# An antibody Fv against a bacterial TusA family sulfurtransferase

An arginine on a short helix, just past a run of acidic residues, is the most distinctive feature of this site on a bacterial sulfurtransferase of the TusA family. The binder is an antibody Fv, numbered sequentially along VH and VL. All structures and binding outcomes here are computed, and none comes from an assay.

Target: MMEKGIVVDVRGITPDERLKKVSAELDNVNVGELVEIVADDERMLKLAPMMVKSIGKAKFVKSWAAEDGFYHTLVRRE

Starting design: VH: QVQLQQPGAELVKPGASVKVSCKASGYNFKYAPIYWVKQRPGQGLEWIGRILPGNDDTNYNQKFKGKATLTVDKSSSTAYMQLSSLTSEDSAVYYCAINGGENGIVMEYWGQGTSVTVSS VL: DIVMTQSQKFMSTSVGDRVSVTCKASQNINNYLAWYQQKPGQSPKALIYSASNRHSGVPDRFTGSGSGTDFTLTISNVQSEDLAEYFCQQEYSSPLTFGAGTKLELK

In silico complex, binder last:
């Protein structure tokens, strides 16, 4: 069974607000749980590790361009 | 192919409200943000706001708070923008636009525009 | 709000010319800059995203460049169908804001 994570949807969220939204949503996630961040910005593929590190509440797992045409980042709450 | 269909024109009286539709097809409506833009003749483009159809989350340009209300009907794949308390300043062409998700373009596909005329 | 300034309202050109449309942001927007083309009676069409990437179907004579605050749309070998209005738009911060536009006219 695939581990079911919480989805944080930042599509339509500007870069200056994106970090804040992800940080706030992670406060509601238990340590050890997976969170999938969905973005409409291909630049997230390069920027996600730094964003996640800057937030300091989760560990970066991976980012990918998904079949839905959007950009996904998987993190684990720490 | 992505299509956003808007009515061509709306004629309305001052003080009334108008609800402009944007019927979408050719993509997964639930996940693409929908943006609304105002254009007056001889003037630039003004971003009104956007709505996320999946959860109805909205973000408005402060200038349009109280003026514009964005909604969606997922069953018909239709977005709506309601403009309230209409004045001559609201006469403009209004566009809906979406990010189709393929290239990270915020306003990748645009509707044809709806010309709203507030008659005195 | 981030102000996007297109200092030239009109630019005159001839078929075959190279023209550059400039856009300046009031603060650093990295590469969160798009360019749109609009012809009379039509909706805007996306040309460039992420400052320098062409949207699908856009001819390679359109080139976007710049980052930070200073951006340029260059049209090489101008064609008659390129006579339109060009808008820049920042996508870094809400509210999303557009430049006032630059109309490219045939001389």
């Amino acid at each position: 069974m695939m581990e079911k994570g919480i989805v944080v949807d930042v599509r339509g969220i500007t870069p200056d607000e994106r970090l804040k939204k992800v940080s706030a949503e992670l406060d509601n996630v238990n340590v050890g749980e997976l969170v999938e961040i969905v973005a409409d910005d291909e630049r997230m593929l390069k920027l996600a590790p730094m964003m996640v590190k800057s937030i300091g509440k989760a560990k970066f797992v991976k980012s990918w361009a998904a079949e839905d045409g959007f950009y996904h980042t998987l993190v684990r709450r720490e | 192919q992505v299509q956003l269909q808007q009515p061509g024109a709306e004629l309305v009286k001052p003080g009334a409200s108008v609800k402009v539709s944007c019927k979408a097809s050719g993509y997964n409506f639930k996940y693409a943000p929908i943006y609304w833009v105002k254009q007056r003749p001889g003037q630039g483009l003004e971003w009104i706001g956007r709505i996320l159809p999946g959860n109805d989350d909205t973000n408005y340009n402060q200038k349009f708070k109280g003026k514009a209300t964005l909604t969606v009907d997922k069953s018909s794949s239709t977005a709506y923008m309601q403009l309230s308390s209409l004045t001559s300043e609201d006469s403009a062409v209004y566009y809906c636009a979406i990010n189709g998700g393929e290239n990270g373009i915020v306003m990748e596909y645009w509707g044809q525009g709806t010309s709203v005329t507030v008659s005195s | 709000d981030i102000v996007m300034t297109q200092s030239q309202k009109f630019m005159s050109t001839s078929v075959g010319d190279r023209v550059s449309v400039t856009c300046k942001a009031s603060q650093n927007i990295n590469n969160y800059l798009a360019w749109y083309q609009q012809k009379p009676g039509q909706s805007p069409k996306a040309l460039i995203y992420s400052a320098s990437n062409r949207h699908s179907g856009v001819p390679d004579r359109f080139t976007g460049s710049g980052s930070g605050t200073d951006f340029t749309l260059t049209i090489s070998n101008v064609q008659s169908e390129d006579l339109a209005e060009y808008f820049c738009q920042q996508e870094y911060s809400s509210p999303l804001t557009f430049g006032a536009g630059t109309k490219l006219e045939l001389k």

That arginine, target R43, initially meets VL N31 and Y32. VL Y92 and S93 face the target helix bearing P15 and D16, while VH covers the target's R11–G12 loop and reaches D40. The starting design is the first running best.

## VL and the target helices

Put simply, VL S93N is predicted to leave the binder holding the target about as before. Serine hydrogen-bonds to target D16, whereas asparagine only rests against it. VL S94 gains contact with target E17, and VH N99 loses its bond to the target D40 backbone. The running best keeps serine.

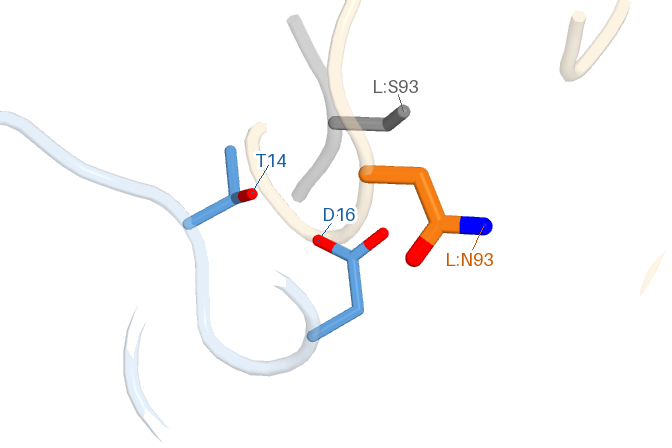
VL S93N beside target T14 and D16, with the old side chain gray, the new one orange and target residues blue. Here and below, any dashes link polar atoms that lie close in one sampled model; some don't hold up in repeat predictions, and the text doesn't count them.

In comparison to the running best, the binder carrying VL S50Q shows essentially no change in predicted affinity. Serine only grazes target R43, and the longer glutamine lies against it. The added contact seems to earn little, and serine stays.

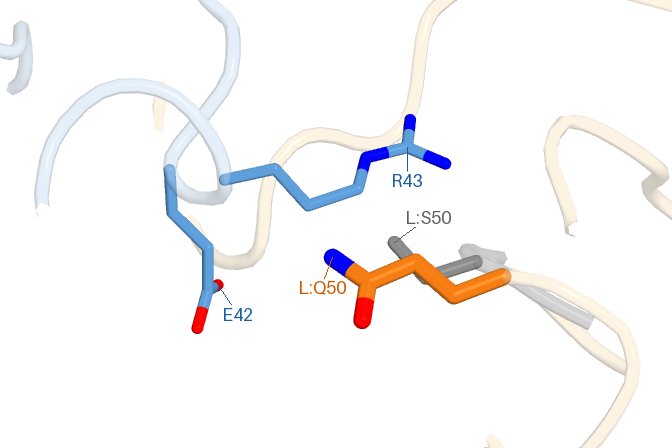
VL S50Q with target E42 and R43.

With VL E91D in place, modelled binding stays about level. Glutamate skims target T14, P15 and R43, while the shorter aspartate forms a salt bridge with R43. VH contacts with target R11, G12 and D40 thin out, perhaps offsetting the bridge. The substitution is not kept here.

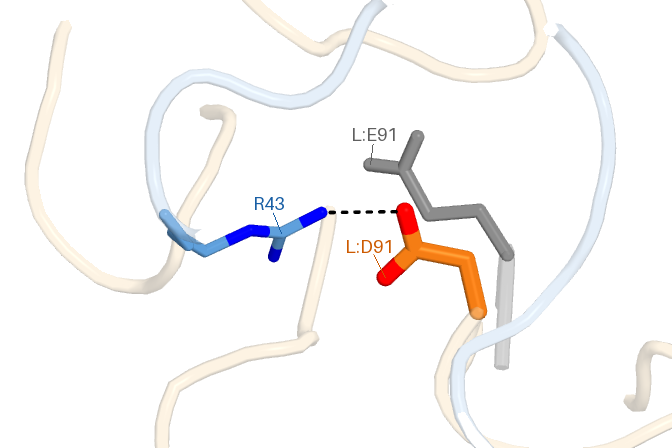
VL E91D with target R43.

## The CDR3 loops and CDR-H2

VH G104I + VL L96F is predicted to make the binder hold the target far less tightly. The glycine originally brushes target D40 and R43, and the leucine brushes target T14. With both enlarged, the complex cannot be modelled reliably. Crowding or a distorted loop is plausible, but neither substitution can be singled out, and both are dropped.

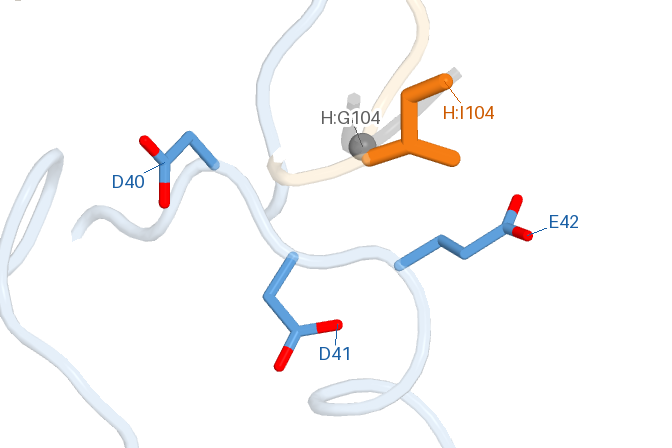
VH G104I laid onto the earlier design's pose, near target D40, D41 and E42.

Against the running best, the binder carrying VH G54R shows a gain in predicted affinity. Glycine has no consistent target contact, and arginine brings a positive charge close to target R11, which would ordinarily repel it. VH N59 gains a hydrogen bond to target E17, while other VH contacts lapse. These changes do not clearly explain the gain, though nearby target D9 may favor a cation. This design becomes the running best.

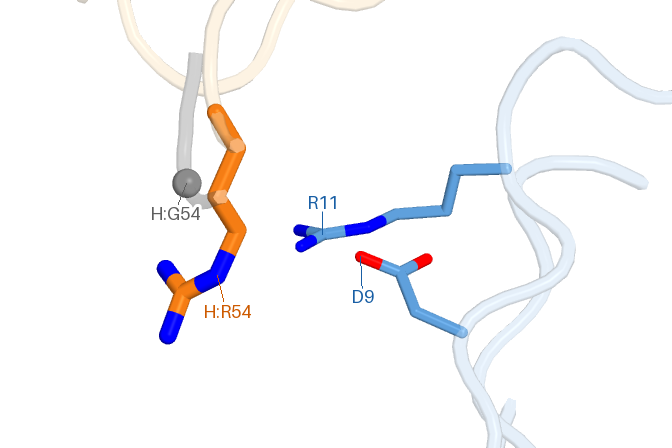
VH G54R with target D9 and R11.

## Around the CDR1 loops and CDR-L3

With VL Y32M + Y92H in place, predicted binding falls sharply. VL Y32 lies against target P15, D41, R43 and L47 and hydrogen-bonds to R18 and D41, while VL Y92 rests on P15. The variant has no dependable bound arrangement. Methionine lacks both ring and hydroxyl, but the pair does not reveal which substitution is responsible. Both tyrosines stay.

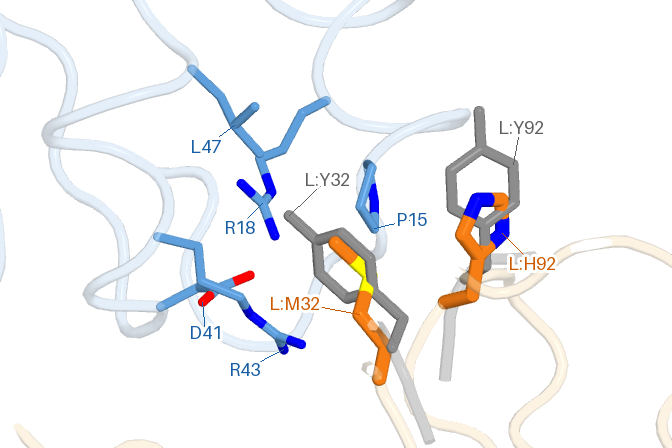
VL Y32M + Y92H with target P15, R18, D41, R43 and L47.

VH P33A leaves the binder sticking about as before in the prediction. Alanine touches target G12 just as proline does, suggesting that either compact side chain serves. VH R50 loses its hydrogen bond to the G12 backbone, and VH Y35 gains one. Proline is retained.

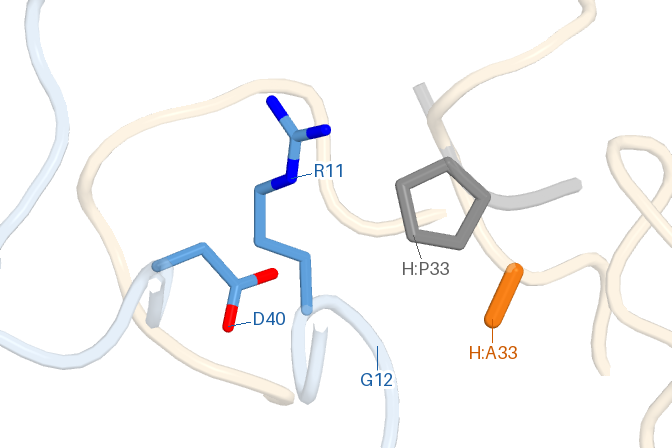
VH P33A with target R11, G12 and D40.

Compared with the running best, the binder carrying VH Y35D shows little change in computed affinity. Tyrosine only just reaches target G12, and aspartate makes no lasting contact. Hydrogen bonds to target E17, R18 and D40 disappear elsewhere, while a backbone bond to D16 appears. This tyrosine seems to offer little directly, but it stays.

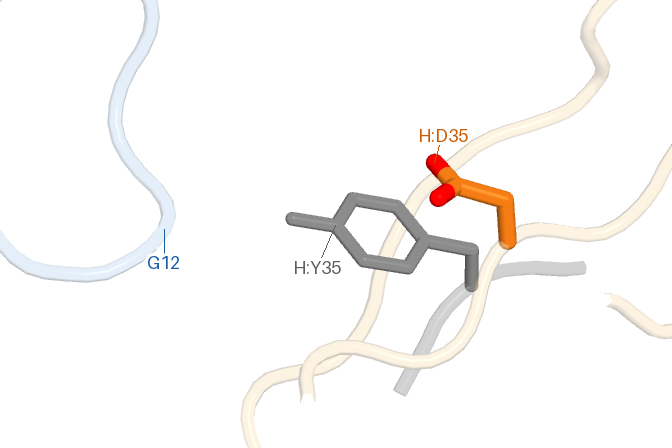
VH Y35D with target G12.

With VL Y32K in place, modelled binding drops steeply. Tyrosine spans target P15, R43 and L47 and hydrogen-bonds to R18 and D41, whereas the lysine variant cannot be placed with confidence. The likely reason is the loss of a broad ring with a polar tip, which methionine also lacks. A positive charge near the target's arginines may add to the cost. Tyrosine stays.

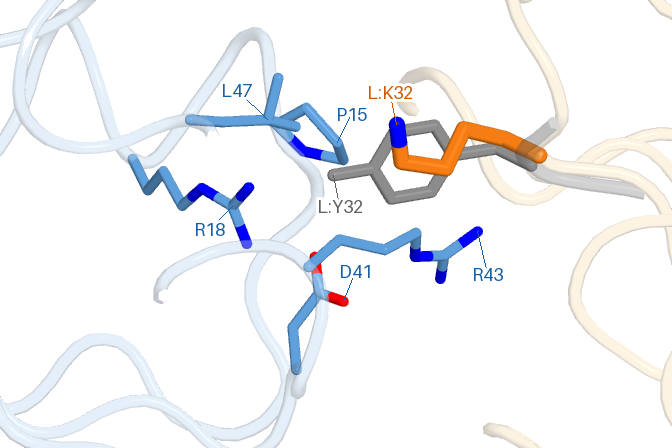
VL Y32K laid onto the earlier design's pose, among target P15, R18, D41, R43 and L47.

Put simply, VL Y92I is expected to leave binding much as it is. Isoleucine takes over the contact with target P15 and makes a backbone-to-backbone hydrogen bond with D16, while VH bonds to target G12 and D40 lapse. An aromatic ring appears dispensable here. The running best is unchanged.

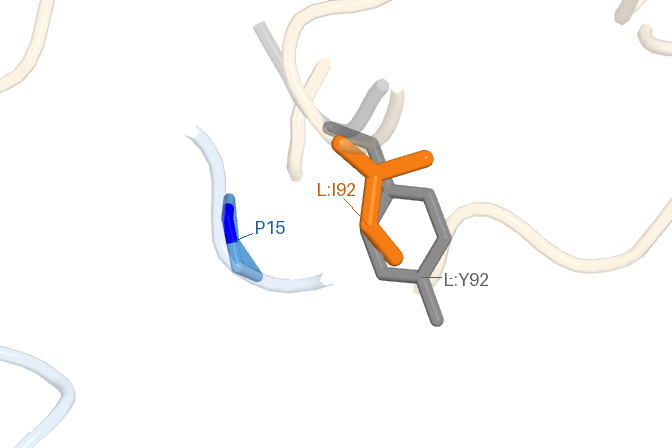
VL Y92I with target P15.

## CDR-L2 and its neighboring loops

Relative to the running best, the binder carrying VL S50L shows a loss of predicted affinity. Serine now lies against target R43, but leucine meets E42 instead, and VL N31 loses its backbone hydrogen bond to R43. A branched hydrophobic group probably suits this charged edge poorly, since the polar glutamine is tolerated. Leucine is dropped.

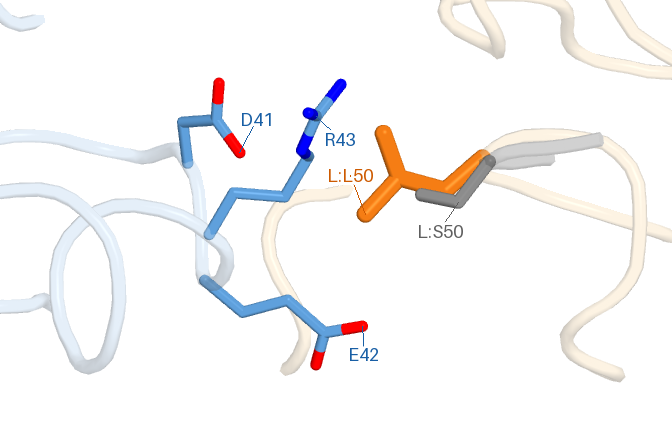
VL S50L with target D41, E42 and R43.

With VL Y92K in place, predicted binding rises. Where tyrosine rests on target P15, lysine lies along D16 and forms a salt bridge with it, while its backbone hydrogen-bonds to target T14 and D16. VH gives up bonds to target G12, E17 and D40. Isoleucine makes the D16 backbone bond without any gain, so the charge pairing is the likelier cause. The lysine joins VH R54 in the running best.

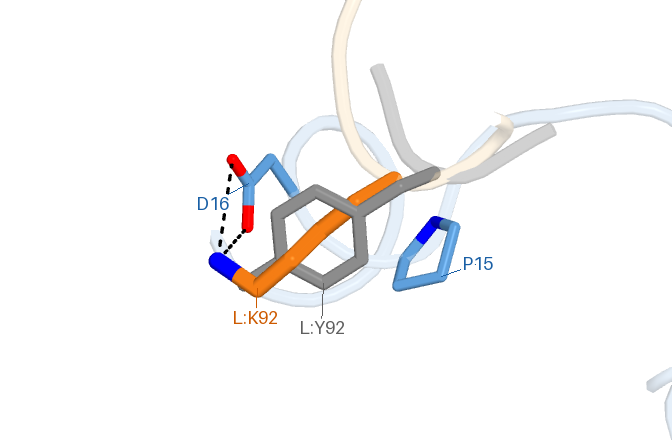
VL Y92K with target P15 and D16.

VL S50A + E91D is predicted to make this binder stick more tightly. Alanine gives up serine's hydrogen bond to target R43 and hardly touches it, while aspartate turns glutamate's glancing contact into a salt bridge with R43. VH P33 and R50 close in on the target's R11–G12 loop as VH L52 and R54 lose contacts there. E91D alone is neutral in the earlier background, so the bridge cannot simply take the credit. Both substitutions are carried forward.

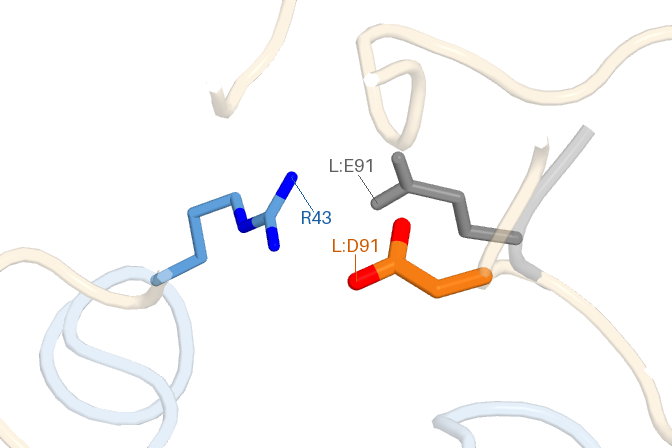
VL E91D with target R43.

In comparison to the running best, the binder carrying the reversion VL A50S shows a loss of computed affinity. Both side chains merely graze target R43, but with serine, VL Y32 loses its hydrogen bond to target D41. This isolates a contribution from alanine, possibly through the positioning of that tyrosine. Alanine stays.

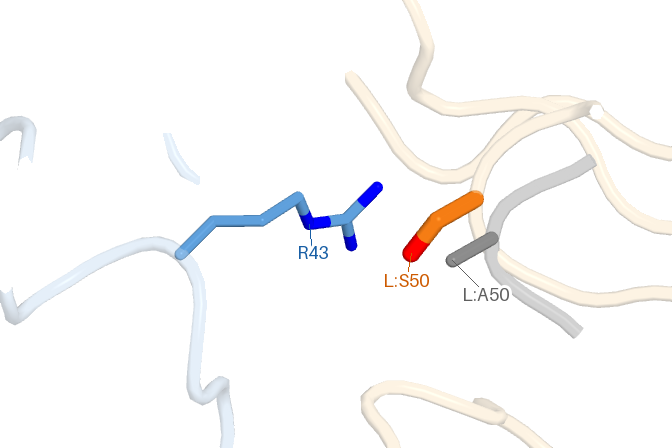
VL A50S with target R43.

With VL A50S + K92H in place, predicted binding falls a long way. Alanine's light touch on target R43 and lysine's salt bridge with D16 give way to a complex too uncertain to interpret. The loss exceeds that of A50S alone, which implicates histidine. Being shorter and mostly uncharged, it is probably a poor stand-in for lysine. Neither substitution is kept.

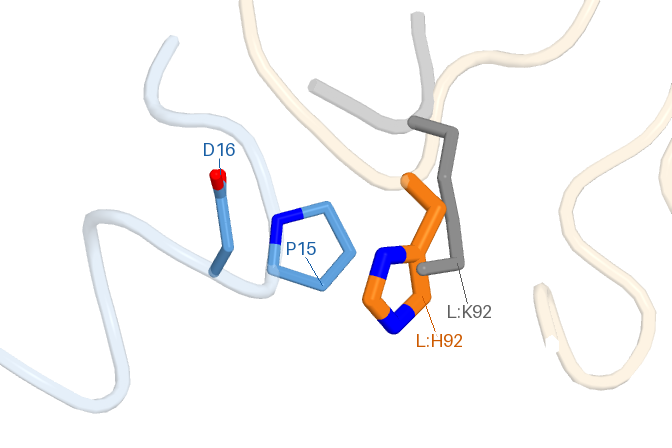
VL K92H with target P15 and D16.

VH I105P + VL A50S makes the binder stick far less tightly in the model. Neither isoleucine nor proline has a consistent target contact. Serine goes beyond alanine's light touch to hydrogen-bond with target R43, and VH N103 gains a bond to target Y71, so the contacts do not explain the loss. It is larger than with A50S alone, suggesting that proline disturbs the shape of CDR-H3. Both are dropped.

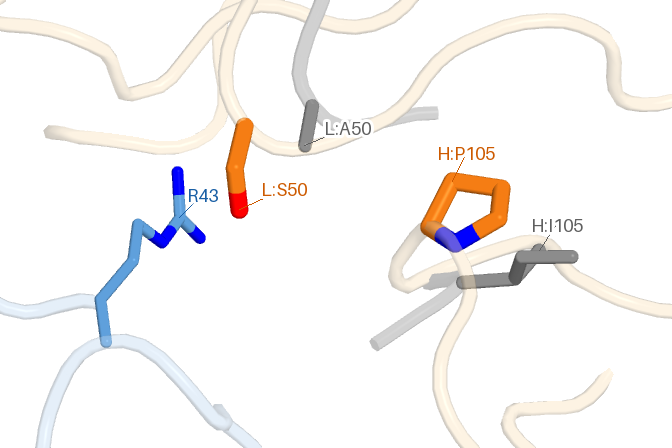
VL A50S + VH I105P, with target R43.

Measured against the running best in the prediction, the binder carrying VL A50D loses affinity. Aspartate forms a salt bridge with target R43, which alanine scarcely reaches, but VL N31 loses its backbone and side-chain hydrogen bonds to that arginine. With VL D91 already serving R43, another acid may only displace useful partners. Alanine is retained.

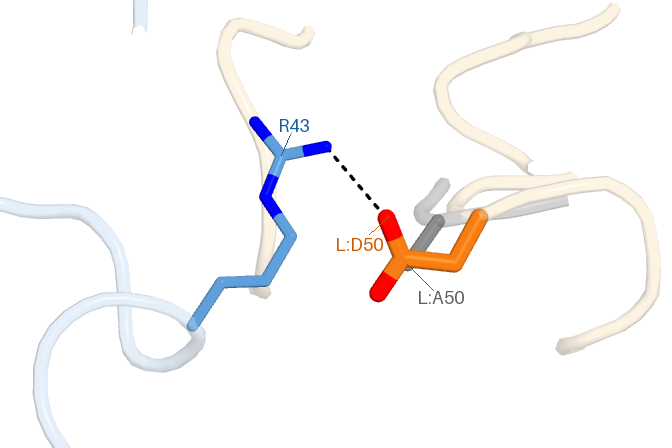
VL A50D with target R43.

## The whole interface

The best design overall carries VH G54R and VL S50A + E91D + Y92K. It is predicted to bind far better than the starting design, with moderate confidence in the modelled interface.

Final design: VH: QVQLQQPGAELVKPGASVKVSCKASGYNFKYAPIYWVKQRPGQGLEWIGRILPRNDDTNYNQKFKGKATLTVDKSSSTAYMQLSSLTSEDSAVYYCAINGGENGIVMEYWGQGTSVTVSS VL: DIVMTQSQKFMSTSVGDRVSVTCKASQNINNYLAWYQQKPGQSPKALIYAASNRHSGVPDRFTGSGSGTDFTLTISNVQSEDLAEYFCQQDKSSPLTFGAGTKLELK

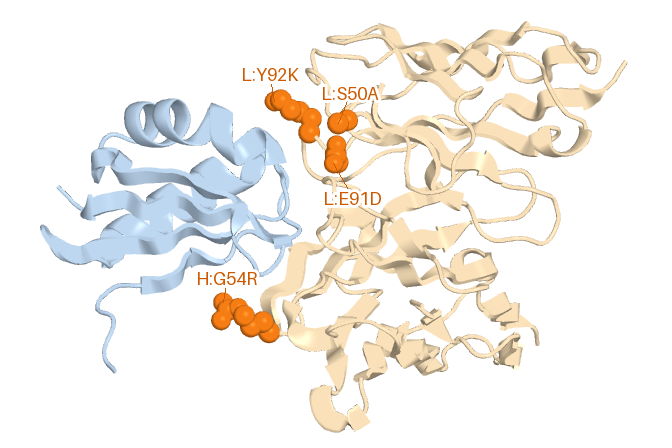
The final complex, with the target pale blue, the binder pale orange and side chains that differ from the start as orange spheres.

The predictions favor a tyrosine at VL 32, lying against target P15 and R43 and hydrogen-bonding to D41. Around R43, they favor the hydrogen bonds of VL N31 and a short acid at VL 91, together with alanine at VL 50. Target D16 is best served by lysine at VL 92, with VL S93 alongside.

On VH, the predictions favor arginine at 54, which in the final model forms a salt bridge with target D9 despite the nearby R11. VH Y31, a compact residue at 33 and R50 cover the target's R11–G12 loop, while VH D57 pairs with target K21 and VH N99 bonds to D40. Of these supporting positions, only 33 is varied.

The predictions argue against losing the VL 32 tyrosine, placing leucine or aspartate at VL 50, and enlarging VH 104 and VL 96 together. Histidine at VL 92 and proline at VH 105 are also suspect, though each appears only in combination. A new salt bridge is not enough by itself, and seems most useful where the neighboring hydrogen bonds survive.